A heme-binding site poses a mixed chemical problem: a binder must cover greasy and aromatic side chains, many on loops, while satisfying the polar groups among them. The target here is the heme acquisition protein HasAp. Every structure and binding outcome below is computed rather than measured.

Target sequence: MSLSITYSATYSNWSISDYLADWTGYFGDADHRVGEVEDGVNTGGFYPGSLSGTQYALTSPNSDAGFIAQGDLAYTLFNSPAHTLYGELDSVSLGADLVSTGSGFDFAPSGWEVSFSGLDLSTDVNDLTTSDRGIVHDVIYGLMSGDATALEGVLNDLLDAYGVSTDDTFDAVAAALAAGPLSTGSAELIGVPELAEDLALAA

Starting minibinder, 84 residues: MKSPEDMNMKELIKYLKVAAKGMRLALGNEKIHEEALEMEEFLKQNLNKEELIEYILEQLVKYTMTMTDEQVDEFIKYLIEEMQ

Each variant is compared with the reference, the best design so far. Mutations are always in the binder, and target residues are labelled as such.

## Variant 1

What follows from K to R at position 31 with V to Y at position 61?

Predicted binding is far weaker. In the reference, K31 on helix 2 forms a salt bridge with target D39, and V61 on helix 3 nestles against target F46, L51 and Y75. Tyrosine may crowd that patch, but the variant cannot be placed reliably, and neither mutation is isolated.

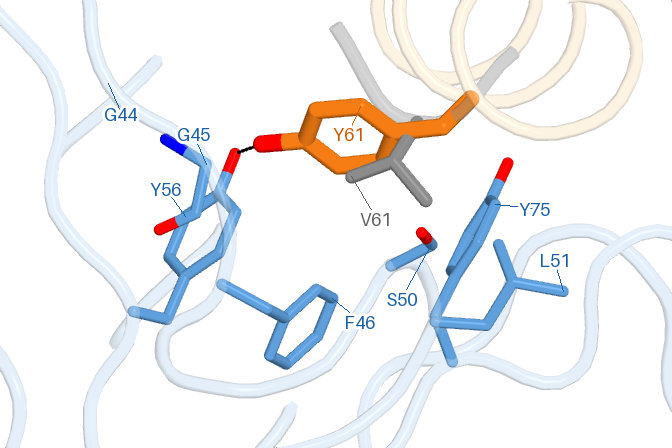
V to Y at position 61, old side chain gray and new orange, with target residues including F46, L51 and Y75 in blue. Only one of the repeated predictions is pictured each time, with dashes for its possible hydrogen bonds; the text goes by what most predictions agree on, which may be fewer bonds.

## Variant 2

How do E to I at position 54, E to K at 58, L to F at 60 and F to Y at 75 fare together?

They come out far behind in the prediction. Both glutamates only graze target S50, while L60 contacts target L77 and F78, and F75 also meets target F78. Disturbed hydrophobic packing is plausible, though the variant's placement is too uncertain to tell.

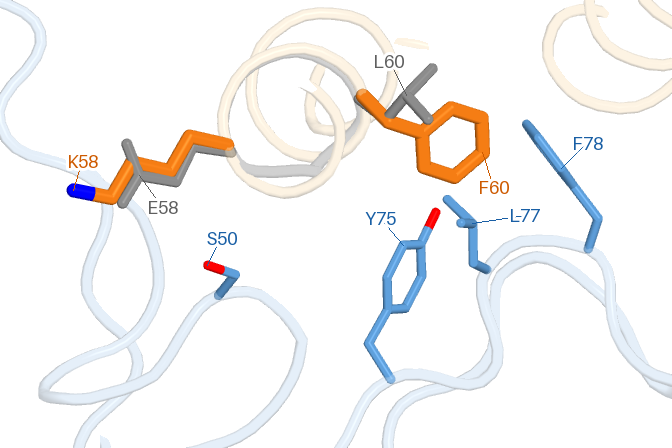
L to F at position 60 and E to K at 58, overlaid on the reference pose, near target S50, L77 and F78.

## Variant 3

What about K to H at position 31, T to L at 64, M to L at 65 and F to L at 75?

The calculation disfavors this set, and gives no dependable pose. Leucine cannot reproduce the side-chain hydrogen bond from T64 to target Y75. The cost could also involve K31's salt bridge, M65's packing around target Y56, or F75's contact with target F78.

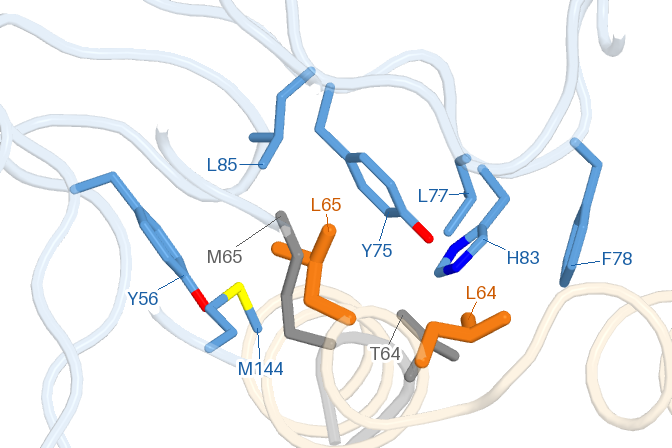
T to L at position 64 and M to L at 65, beside target Y56, Y75 and H83.

## Variant 4

What does V to F at position 72 do?

Predicted binding is far stronger, making this the reference. On helix 4, valine reaches only target H83, whereas phenylalanine spans target F78, A82 and H83. Binder T66 also gains target V34. The ring's broader coverage apparently outweighs losing K31's salt bridge and M65's contact with target M144.

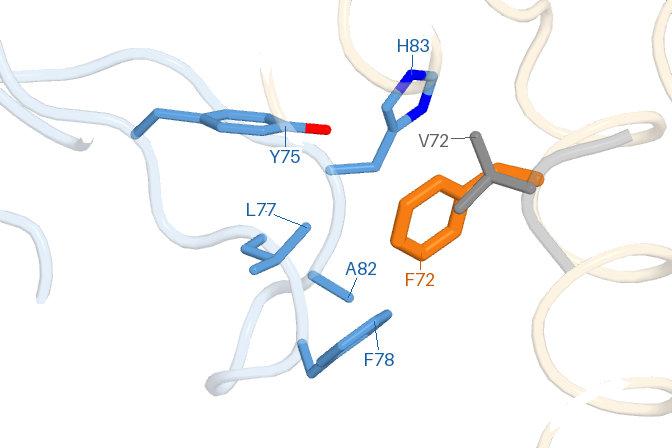
V to F at position 72, with target F78, A82 and H83.

## Variant 5

Does Y to F at position 15 matter?

The prediction is essentially level, so the reference stands. Without its hydroxyl, this helix 1 ring goes from brushing target F78 to resting against it. F72 loses that same contact, so the changes may cancel.

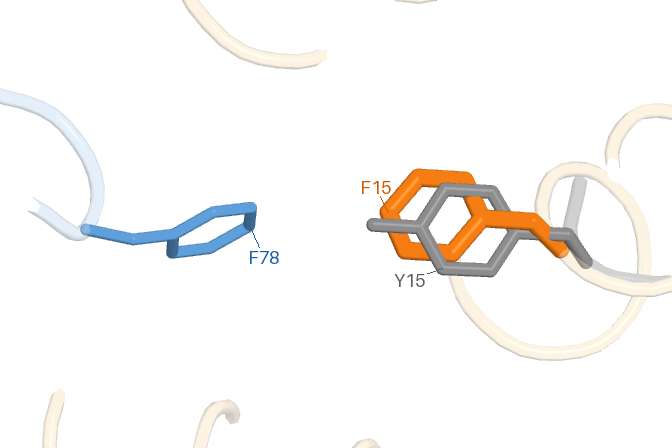
Y to F at position 15, beside target F78.

## Variant 6

How does E to R at position 58 fare alongside T to P at position 66?

The pair is favored by the calculation and carried forward. Where glutamate skimmed target S50, arginine lies against it and hydrogen-bonds to the backbone of target P48 and G49. In the loop after helix 3, proline keeps target V34 but gives up target L58 and M144. Binder M65 regains target M144 and adds a backbone hydrogen bond to target H83. The new bonds may explain the gain, but either mutation could contribute.

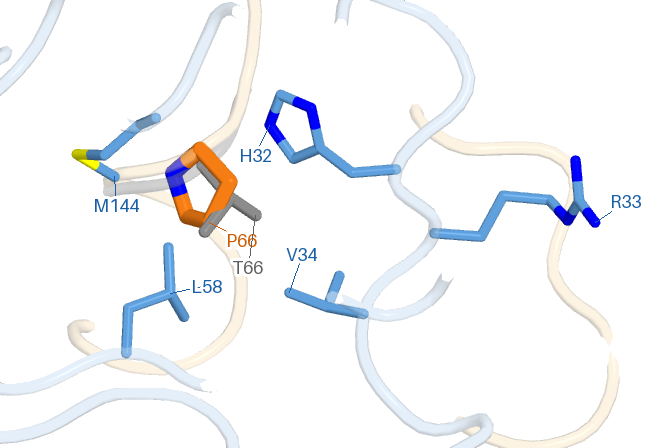
T to P at position 66, with target V34, L58 and M144.

## Variant 7

What is the effect of E to D at position 54?

It is predicted to be harmless, and the reference stays. Both acids make only glancing contact with target S50, so shortening the side chain probably sacrifices little.

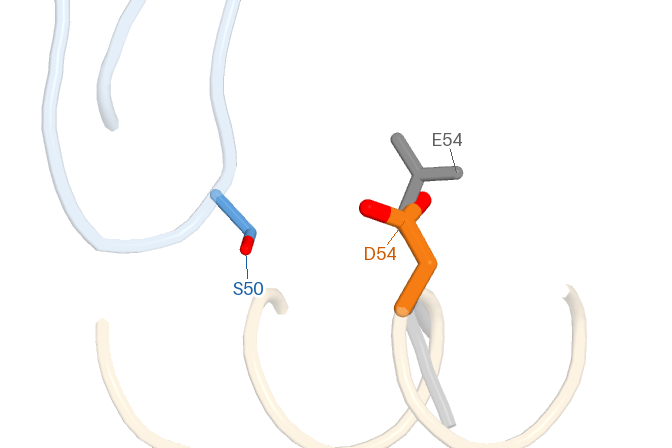
E to D at position 54, near target S50.

## Variant 8

How does R to Y at position 58 compare?

It is expected to hurt. Tyrosine merely grazes target T43, losing arginine's hydrogen bonds and its contact with target S50, while binder L57 loses target L51. A flexible side chain with several hydrogen-bond donors seems better suited to this loop's backbone carbonyls.

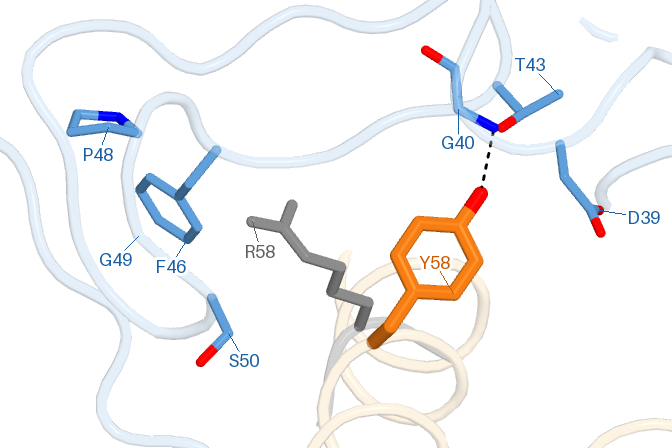
R to Y at position 58, with target T43, P48, G49 and S50.

## Variant 9

What happens with T to S at position 68?

Predicted binding hardly moves, and T68 stays. Either loop residue sits at the fringe of target H83 and Y141, suggesting that threonine's methyl group does little.

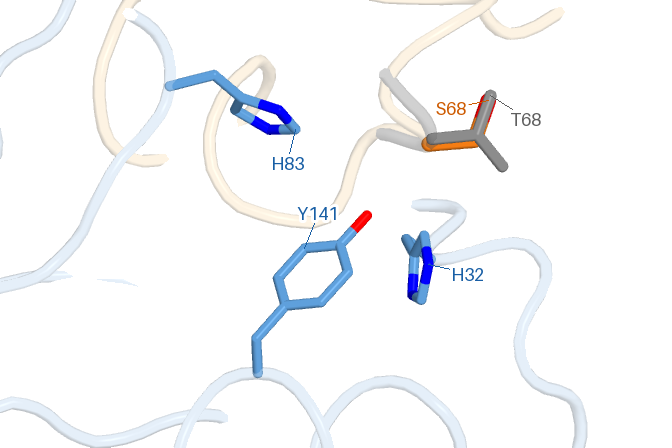
T to S at position 68, near target H83 and Y141.

## Variant 10

What comes of E to D at position 54, M to A at 65, D to N at 69 and I to V at 76?

The set comes out ahead in the prediction and becomes the reference. Alanine gives up methionine's contacts with target F46, Y56, L85 and M144, but adds a backbone hydrogen bond to target Y75. N69 keeps a hydrogen bond to target H83 while losing the salt bridge to target R133. D54 still skims target S50, and V76 still meets target F78. Less bulk may let helix 3 seat better, although no single mutation can be credited.

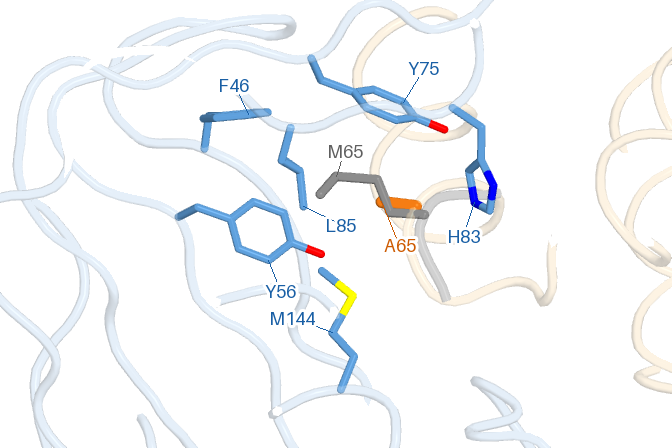
M to A at position 65, among target Y56, Y75, H83 and M144.

## Variant 11

Where do M to Y at position 1 and Y to L at position 15 lead?

Together they are predicted to be harmful. Position 1 has no lasting target contact either way, and leucine loses only a faint touch on target F78. The contacts do not readily explain the decline.

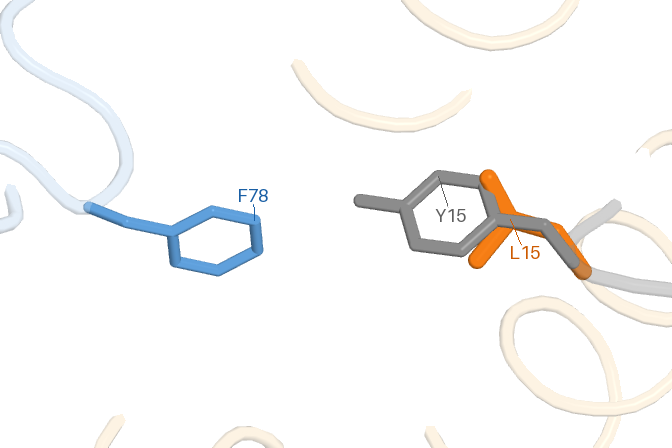
Y to L at position 15, with target F78.

## Variant 12

Does R to A at position 24 change anything?

It is predicted to be helpful and joins the reference. Neither side chain on helix 1 consistently touches the target, so contacts leave the gain unexplained.

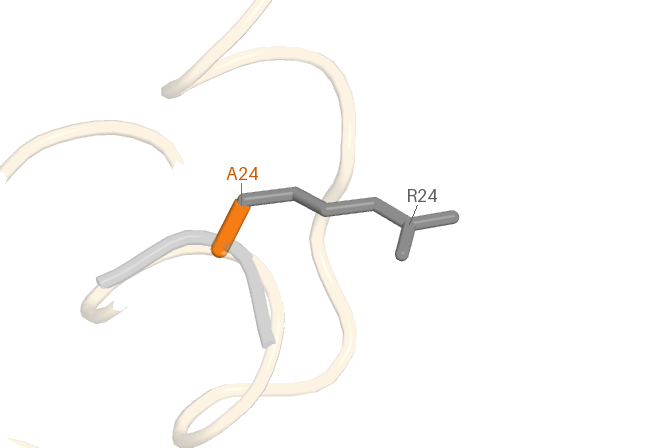
R to A at position 24, with no target residue near enough to draw.

## Variant 13

How does D to T at position 54 perform?

The calculation finds little difference, so D54 remains. Threonine brushes target S50 just as aspartate does, suggesting that charge matters little here.

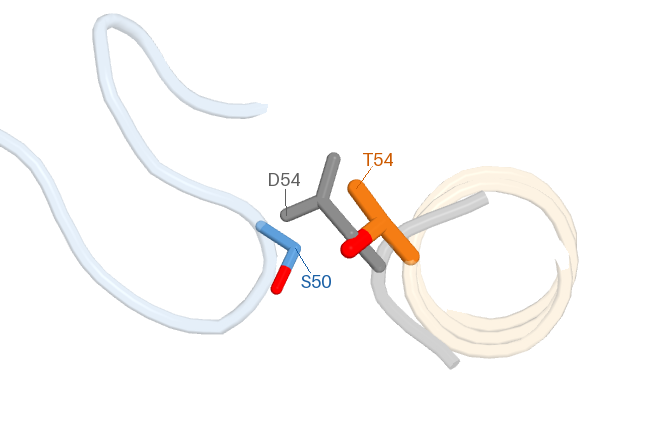
D to T at position 54, near target S50.

## Variant 14

What does V to Y at position 61 do on its own?

It is heavily disfavored by the calculation. Tyrosine keeps target F46 and Y75 and reaches target G45 and Y56, but leaves target L51. The binder shifts, and R58 loses its hydrogen bond to target P48. The ring is probably too large for the space valine fills.

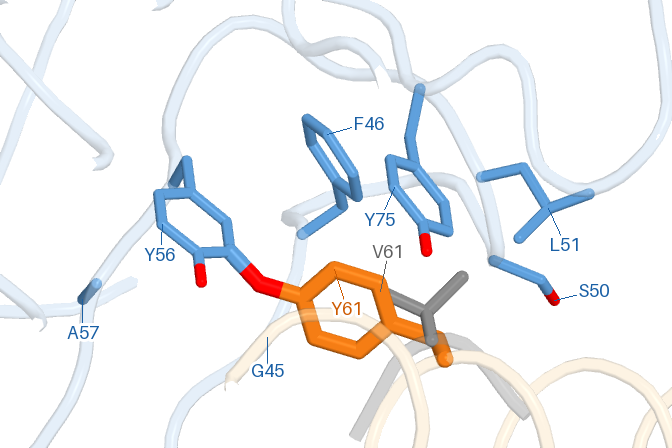
V to Y at position 61, among target G45, F46, L51, Y56 and Y75.

## Variant 15

What results from P to I at position 66?

Predicted binding is about the same, and proline stays. In this reference it contacts target L58; isoleucine keeps that and adds target R33. Binder R58 gains a hydrogen bond to the backbone of target F46, while A65 loses its bond to target H83, perhaps an even trade.

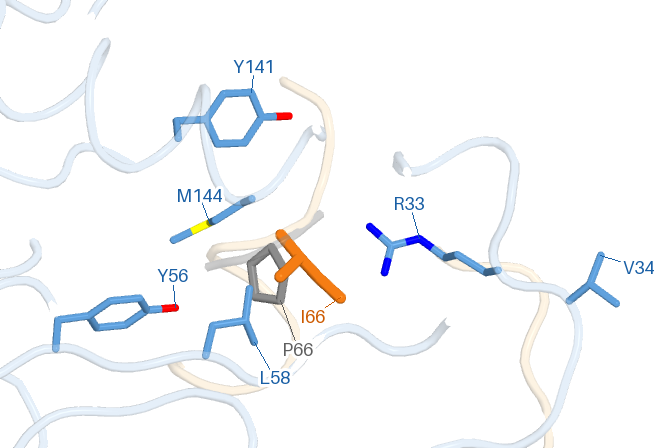
P to I at position 66, with target R33 and L58.

## What the target wants

Variant 12 is the best overall, with predicted binding far stronger than the start. It carries A24, D54, R58, A65, P66, N69, F72 and V76.

Final sequence: MKSPEDMNMKELIKYLKVAAKGMALALGNEKIHEEALEMEEFLKQNLNKEELIDYILRQLVKYTAPMTNEQFDEFVKYLIEEMQ

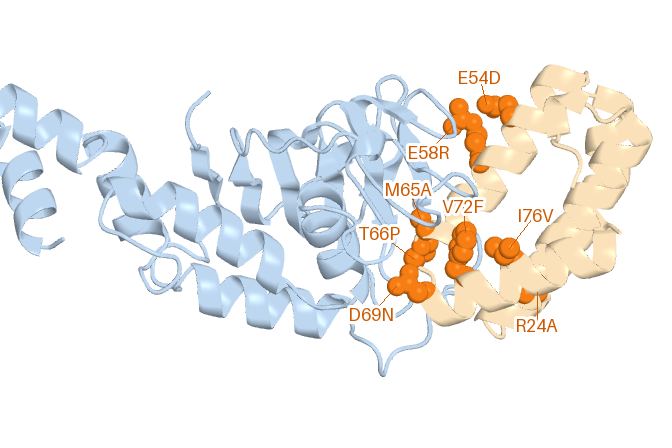
The final complex, target pale blue and binder pale orange, with side chains that differ from the start as orange spheres.

The predictions favor a hydrophobic face around target L77 and F78, supplied by binder L60, F75, V76, L79 and especially an aromatic ring at 72. They favor compact valine at 61 against target F46, L51 and Y75, and arginine at 58 to bond with the target's loop backbone. Binder T64, A65, M67 and N69 provide hydrogen bonds, many through backbone, to the group of target Y75, H83 and Y141, though alanine at 65 is supported only in combination.

Binder positions 54, 66 and 68 tolerate the single mutations tried. The calculations argue against tyrosine at 61 or 58, and against assuming that a larger side chain with more neighbors fits better.